# Nanobody variants against a TIGR04076 family protein

The target is a TIGR04076 family protein, or possibly one domain of it, from an unclassified Candidatus Bathyarchaeota archaeon.

Target sequence: MKSYKLIGKIVKVEGECVARHHIGEEFDLTLYSEKADKFPRTPNVCGFLYNAIFPYLVALQFGGVFSWEKDKDKFLAGCPDNYKVVIEIRRVRT

Starting nanobody (VHH): EVQLVESGGGTVQPGGSLRLSCEVSGTSLKIISMGWDRQAPGKQRELVATIRPDGSTNYADSVKGRFAISRDKDKNTVYLEMNNLKPEDTAVYYCDVLLLVGPPGLVVHSWGQGTQVTVSS

Backbone model:
Amino acid sequence: MKSYKLIGKIVKVEGECVARHHIGEEFDLTLYSEKADKFPRTPNVCGFLYNAIFPYLVALQFGGVFSWEKDKDKFLAGCPDNYKVVIEIRRVRT
Amino acid sequence: EVQLVESGGGTVQPGGSLRLSCEVSGTSLKIISMGWDRQAPGKQRELVATIRPDGSTNYADSVKGRFAISRDKDKNTVYLEMNNLKPEDTAVYYCDVLLLVGPPGLVVHSWGQGTQVTVSS
Repeated sequence: MKSYKLIGKIVKVEGECVARHHIGEEFDLTLYSEKADKFPRTPNVCGFLYNAIFPYLVALQFGGVFSWEKDKDKFLAGCPDNYKVVIEIRRVRT
Repeated sequence: EVQLVESGGGTVQPGGSLRLSCEVSGTSLKIISMGWDRQAPGKQRELVATIRPDGSTNYADSVKGRFAISRDKDKNTVYLEMNNLKPEDTAVYYCDVLLLVGPPGLVVHSWGQGTQVTVSS
């Protein structure tokens, strides 16, 4: 099984984010590493955003693709606060 | 697939006005937000203005009170009225749209090829 790192990046913020995210912030969102003895802990990201994207992180981590994306190694999501924050998540082979 | 066609750019003297238009077509996806970004030479792209289906708007501080974003009633065209233009407003202006895709929370972000606005001193 291929090993992937997941990297999240805030790419759009419309107005004010109460969690104070800003464009350019990056997060290691990796859920699983075959070579590691332990699961990673959650990064410092808005809990509501993290909860909303988690199912898609699982899909991306384990080989899923998002058919509307030209780049099959990514997806974009908007936060539950009316999509004010947009995060891009990419998988990168390790 | 979604297409965005910008028009209305050009060259104007300081204090002048321009009206940018953007026609959005080729999609049946729900529009979350429409807007304008700009990029001046040697600078990062910045958000200028957004408008949502409920009519709410958001503006960058640098353009607040001078620029006005609007859309027509059928929601397929967005406009940016730019008044009291300054040399620092010189940039390529990009129309963009944020679209809702099927799974909850997932989006597509698309933008056009841009239109040049030049404010000559």

Residues are numbered sequentially along each chain, without an antibody numbering scheme. All structures and binding outcomes here are computed, and none is measured.

One side of the target's site is polar, with K12, E14 and N82, and initially meets binder S33, T50, R52, N58 and D96. The other presents the aromatic Y56, F66, W68 and F75, plus a strand running through L76 and G78, to the binder's CDR3 loop.

## L106D

Is the L106D variant predicted to improve on the starting design?

Result: No, it is a step backward. Binder L106 in CDR3 nestles against target Y56, F66, W68, F75 and A77. Aspartate keeps F75 and hydrogen-bonds to W68, but sits near the target's negative E69, while binder V101 and P103 also lose contacts. Lost hydrophobic packing and charge repulsion probably both contribute.

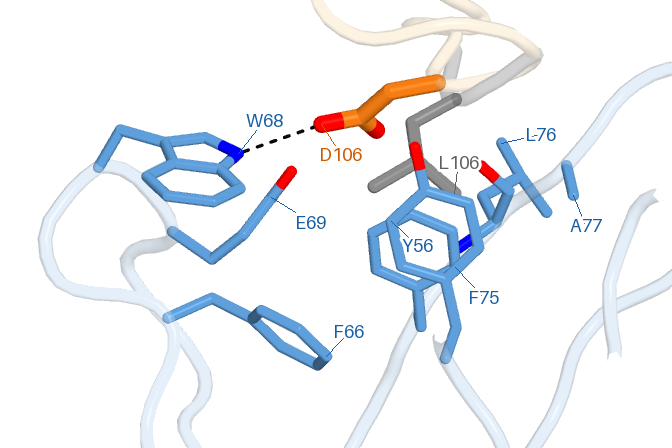
L106D beside target Y56, F66, W68, E69 and F75, with the old side chain gray, the new one orange and target residues blue. Here and below, any dashes link polar atoms that lie close in one sampled model; only those that persist from model to model count as bonds in the text.

## L29Y + P103I + G105F

Is the target expected to be bound less tightly after L29Y + P103I + G105F?

Result: No, more tightly. In CDR3, binder F105 keeps glycine's backbone hydrogen bond with target G78 and adds packing against target A52 and P80. Binder I103 meets target Y56 and W68 as proline did, CDR1's Y29 newly grazes W68, and binder L106 loses target A77. The added hydrophobic surface plausibly helps, though no single replacement can be credited. All three carry forward.

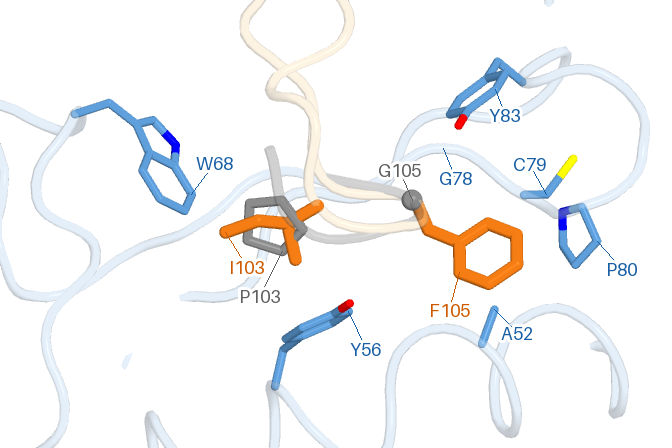
G105F and P103I with target A52, Y56, W68, G78 and P80.

## V108A

Is V108A modelled as a poorer binder than the best design so far?

Result: No, an equivalent one. Binder V108 in CDR3 now only brushes target W68, and alanine makes no lasting contact. That touch seems to matter little, and valine stays.

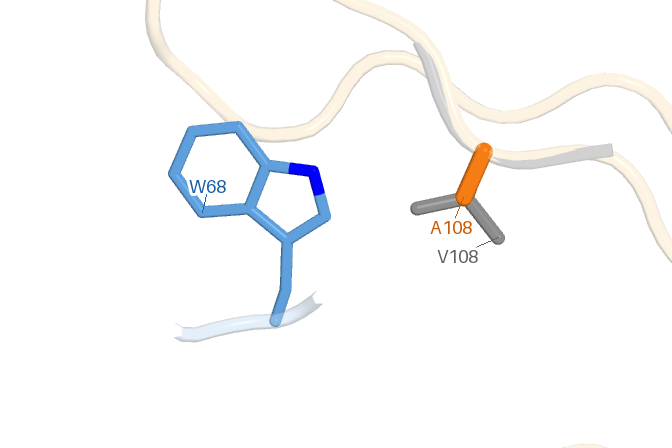
V108A near target W68.

## V108Q

How does V108Q stack up against the best design so far on predicted binding?

Result: Roughly level. Glutamine skims target W68 just as valine does. With small and polar side chains both tolerated, this binder position appears peripheral. Valine again stays.

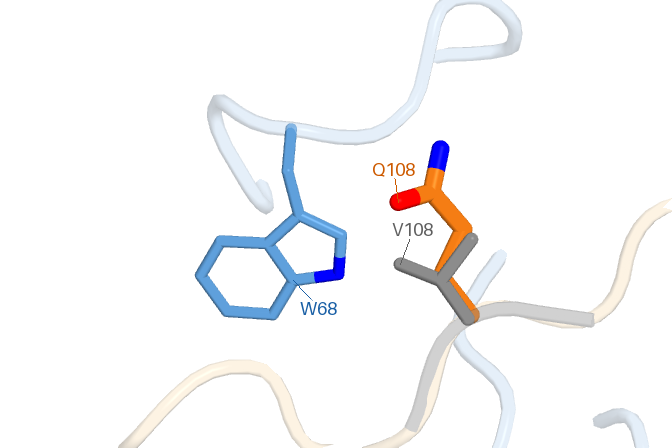
V108Q near target W68.

## S33R + R52S + P104W

Do the predictions make S33R + R52S + P104W an improvement on the best design so far?

Result: No, a large step backward. Before the change, binder S33 (CDR1) hydrogen-bonds to target E14, binder R52 (CDR2) forms a salt bridge with E14 and hydrogen bonds with target N82, and the binder's P104 backbone bonds to target Y56. The variant cannot be placed reliably, so its contacts are unknown. Losing the arginine's network is one possible cause.

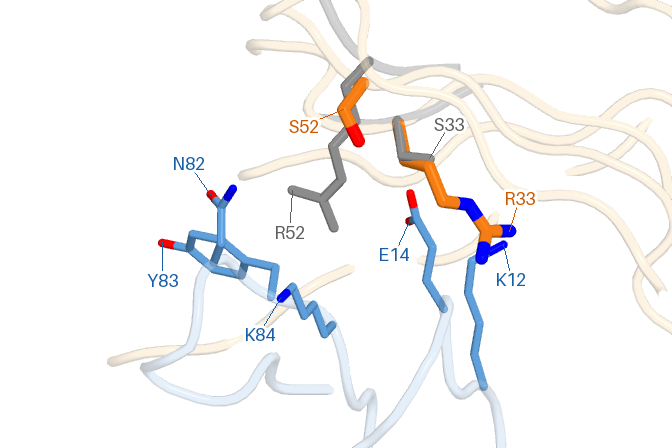
R52S and S33R near target K12, E14 and N82, with the variant laid onto the earlier design's pose.

## S33N + V101M + H109T

Should we expect a looser hold on the target after S33N + V101M + H109T?

Result: Yes, a looser one. Binder N33 preserves the hydrogen bond to target E14, and M101 in CDR3 still rests on target W68. Binder position 109, also in CDR3, trades target K12 for L76. These similar contacts do not clearly explain the decline, and all three replacements are dropped.

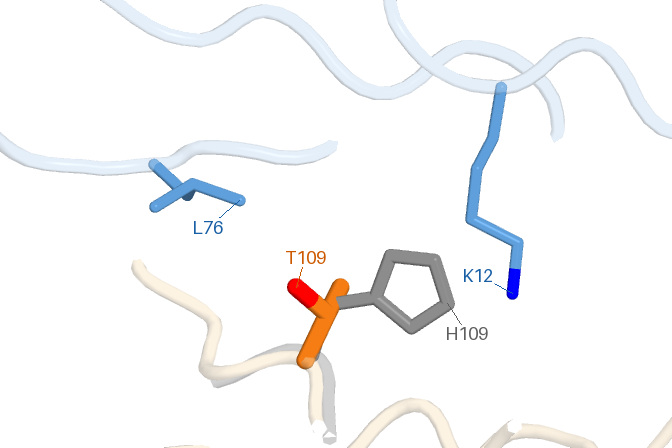
H109T with target K12 and L76.

## L100I + V101M + F105S

Is L100I + V101M + F105S a poorer binder in the predictions than the best design so far?

Result: Yes, a poorer binder. Binder I100 and M101 keep their CDR3 contacts with target Y83 and W68, respectively. Binder S105 retains the backbone bond with target G78, and touches and hydrogen-bonds to target A52, but no longer reaches P80. Removing the ring may be the cost, although methionine at 101 also appears in the preceding weaker variant.

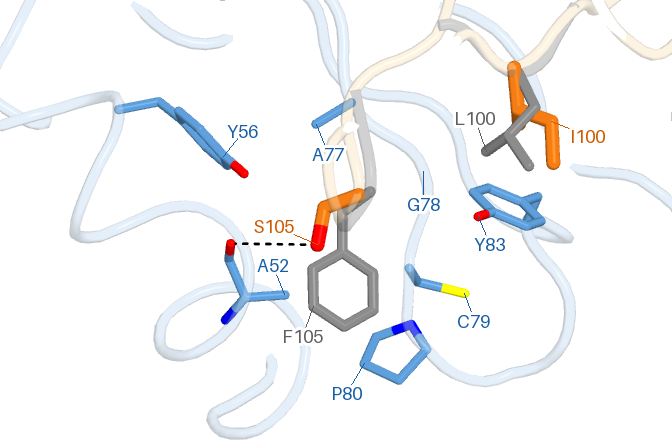
F105S and L100I with target A52, G78, P80 and Y83.

## Y29S + I32V + L106E

Where does Y29S + I32V + L106E stand against the best design so far on computed binding?

Result: Roughly level. In CDR1, binder S29 gives up a faint touch on target W68, and V32 still meets target Y83. Binder E106 resembles the earlier aspartate: it keeps target F75, bonds to W68, approaches E69 and loses Y56 and F66. Binder V101 also leaves W68. The contacts do not explain why this combination holds up, and it is not adopted.

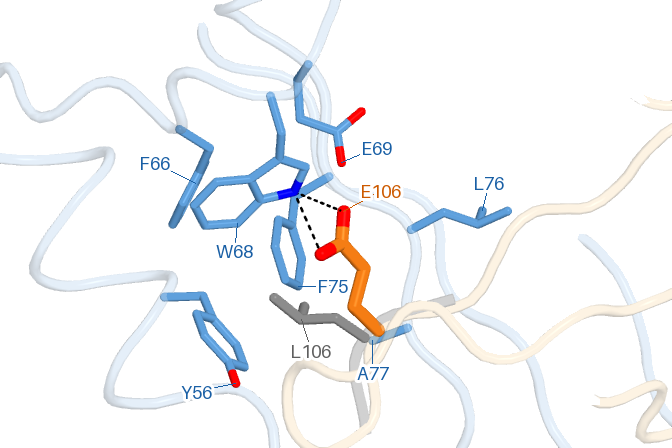
L106E among target Y56, F66, W68, E69 and F75.

## R52W

Is R52W predicted to be an advance on the best design so far?

Result: No, a large step backward. Tryptophan lies against target E14, but the salt bridge and all contacts with target N82 disappear. A new hydrogen bond from binder S33 to target K12 does not compensate. This spot seems to need arginine's charge and hydrogen-bond donors more than bulk.

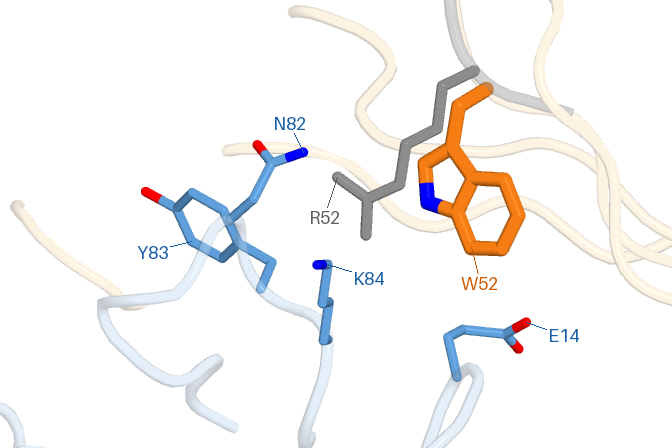
R52W with target E14 and N82.

## L100W

Will the modelled binding be less tight after L100W?

Result: No, tighter. Binder W100 contacts target Y83 as leucine did, and the binder's F105 backbone gains a hydrogen bond to Y83. The benefit may come indirectly, through how CDR3 settles. W100 carries forward.

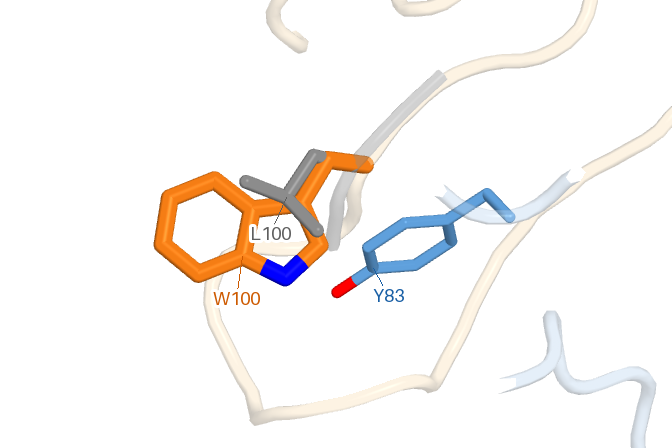
L100W beside target Y83.

## S33Y + P104L + V107I

Is S33Y + P104L + V107I expected to be a poorer binder than the best design so far?

Result: Yes, a poorer one. Binder Y33 leans on target K12 and E14 but loses serine's hydrogen bond. In CDR3, L104 and I107 keep their backbone bonds to target Y56 and L76, respectively, and I107 still packs against L76, A77 and Y83. Salt bridges appear from binder E1 to target K70 and binder D37 to target K12. The contacts identify no clear culprit.

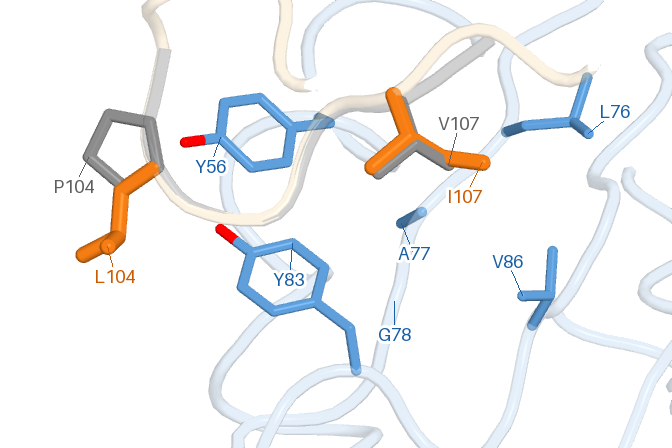
V107I and P104L with target Y56, L76, A77 and Y83.

## N58D

How does N58D compare with the best design so far in predicted binding?

Result: Behind it. Binder D58 in CDR2 still touches target E14 and adds a hydrogen bond to the target's G15 backbone, while binder S33 loses its bond to E14. Placing a negative charge beside that glutamate is probably unfavorable.

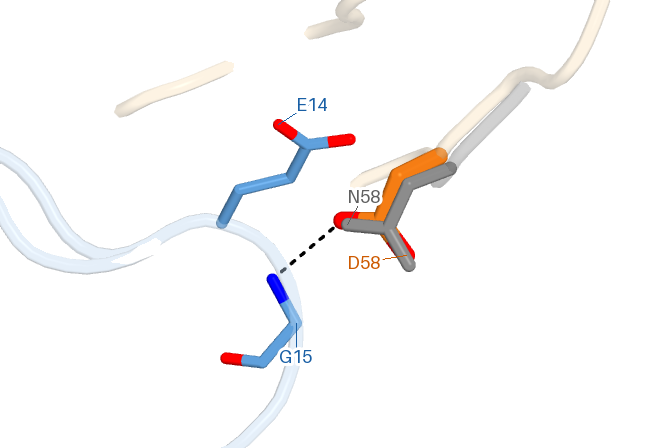
N58D with target E14 and G15.

## T50Q + R52H + L106F

Is T50Q + R52H + L106F computed to improve on the best design so far?

Result: No, it is a large step backward. The replacements remove binder T50 (CDR2) and R52, both bonded to target E14, along with binder L106 from the target's aromatic patch. No dependable pose emerges. Disturbing both sides of the site may be responsible, but the effects cannot be separated.

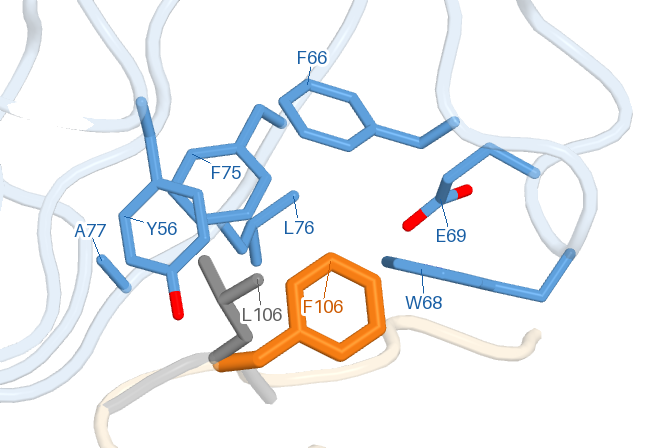
L106F with target Y56, F66, W68 and F75.

## T50R + R52S + L98I

Is the target predicted to be held less tightly after T50R + R52S + L98I?

Result: Yes, far less tightly. Binder R50 lies against target K12, and S52 merely touches target E14. In CDR3, I98 only grazes target K12 and V86, where leucine packed against V86. The binder shifts and picks up other contacts, but loses its D96 salt bridge to target K12 and its S33 bond to E14. An arginine at 50 apparently cannot stand in for the one at 52 here.

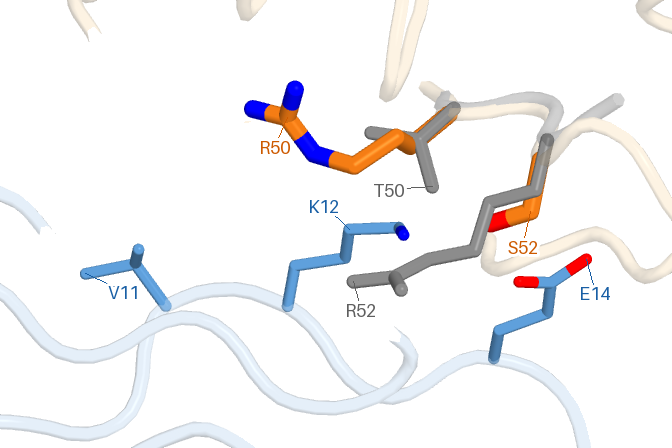
R52S and T50R near target V11, K12 and E14, with the old binder laid onto the new pose.

## T50R

Is T50R alone modelled as a poorer binder than the best design so far?

Result: Yes, a poorer binder. Arginine exchanges threonine's hydrogen bond to target E14 for a salt bridge, but also comes close to the target's positive K12. With opposite charges so near each other, a small neutral side chain seems the better fit.

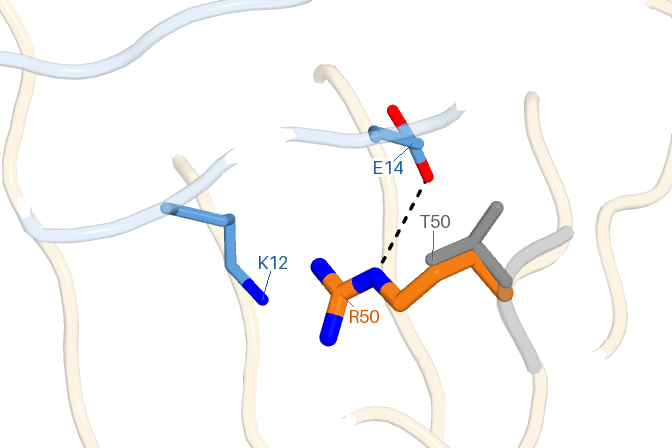
T50R with target K12 and E14.

## K30N + W100A + H109L

How does K30N + W100A + H109L fare against the best design so far on expected binding?

Result: Ahead of it. Binder position 30 in CDR1 has no steady contact before or after, A100 gives up target Y83, and L109 lies against target K12 as histidine did. Binder S33 loses its bond to target E14. These contacts do not account for the gain, but suggest that both this bond and a large side chain at 100 are dispensable. All three replacements carry forward.

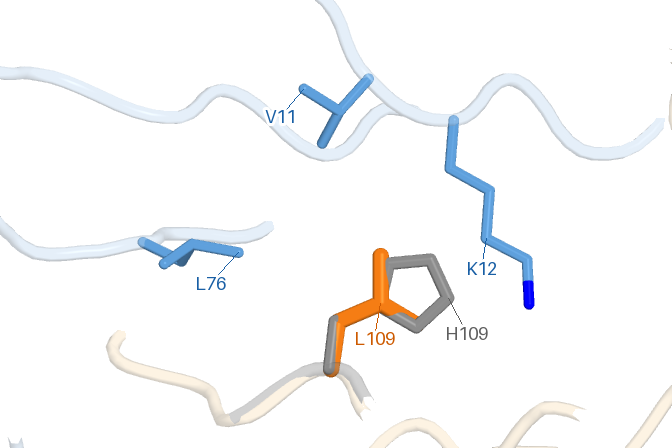
H109L with target V11, K12 and L76.

## R52T

Do the predictions show R52T improving on the best design so far?

Result: No, it is a step backward. Threonine is uncharged and apparently too short to reach target E14 or N82, so the arginine's whole network goes. New packing between binder L109 and target L76 does not make up for it.

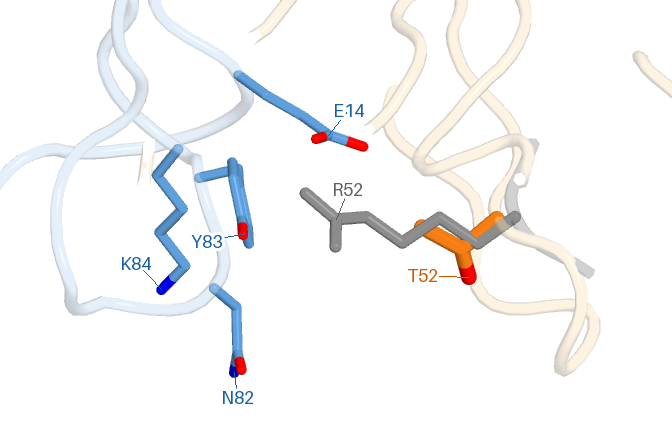
R52T near target E14 and N82.

## Y29W + T50K + L106Y

Is binding expected to loosen after Y29W + T50K + L106Y?

Result: Yes, greatly. Binder W29 makes no steady contact, and K50 loses the hydrogen bond to target E14 while approaching target K12. Binder Y106 keeps target W68 and F75 and bonds to E69, but leaves Y56 and F66. Binder S33 regains E14, while binder N58 and V101 lose their contacts. Repulsion and poorer packing may both contribute.

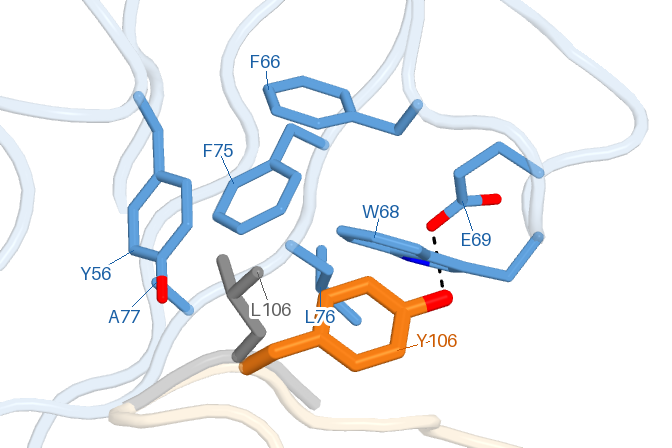
L106Y among target Y56, F66, W68, E69 and F75.

## The best design overall

The best design carries L29Y + K30N + L100A + P103I + G105F + H109L. It has a confidently modelled interface and is predicted to bind far better than the start.

Final sequence: EVQLVESGGGTVQPGGSLRLSCEVSGTSYNIISMGWDRQAPGKQRELVATIRPDGSTNYADSVKGRFAISRDKDKNTVYLEMNNLKPEDTAVYYCDVLLAVGIPFLVVLSWGQGTQVTVSS

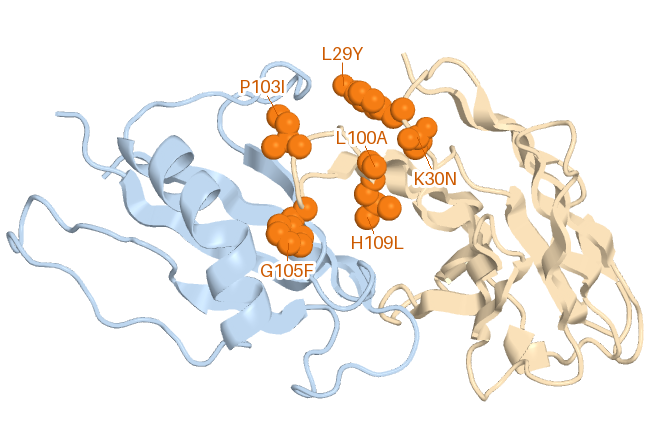
The whole final complex, with the target pale blue, the binder pale orange and side chains that differ from the start as orange spheres.

## What this target wants from a binder

On the polar side, the predictions favor arginine at binder position 52, linking target E14 and N82; every variant replacing it falls behind. They favor small, neutral T50 and N58 beside E14, and the best design keeps binder D96 paired with target K12. They disfavor a positive charge at binder 50 or a negative one at 58.

In CDR3, they favor hydrophobic side chains: V101, I103 and L106 on the aromatic patch around target W68, F105 against target A52 and P80, and V107 against target L76, A77 and Y83. Backbone bonds from binder 104, 105 and 107 accompany this packing, though support for most individual side chains comes from combined changes.

At binder 106, aspartate is disfavored, glutamate breaks even in one combination, and aromatic rings appear only in much weaker combinations. Binder 108 looks tolerant, and 100 can be large or small depending on context. Across the site, an extra hydrogen bond or salt bridge does not by itself ensure better predicted binding.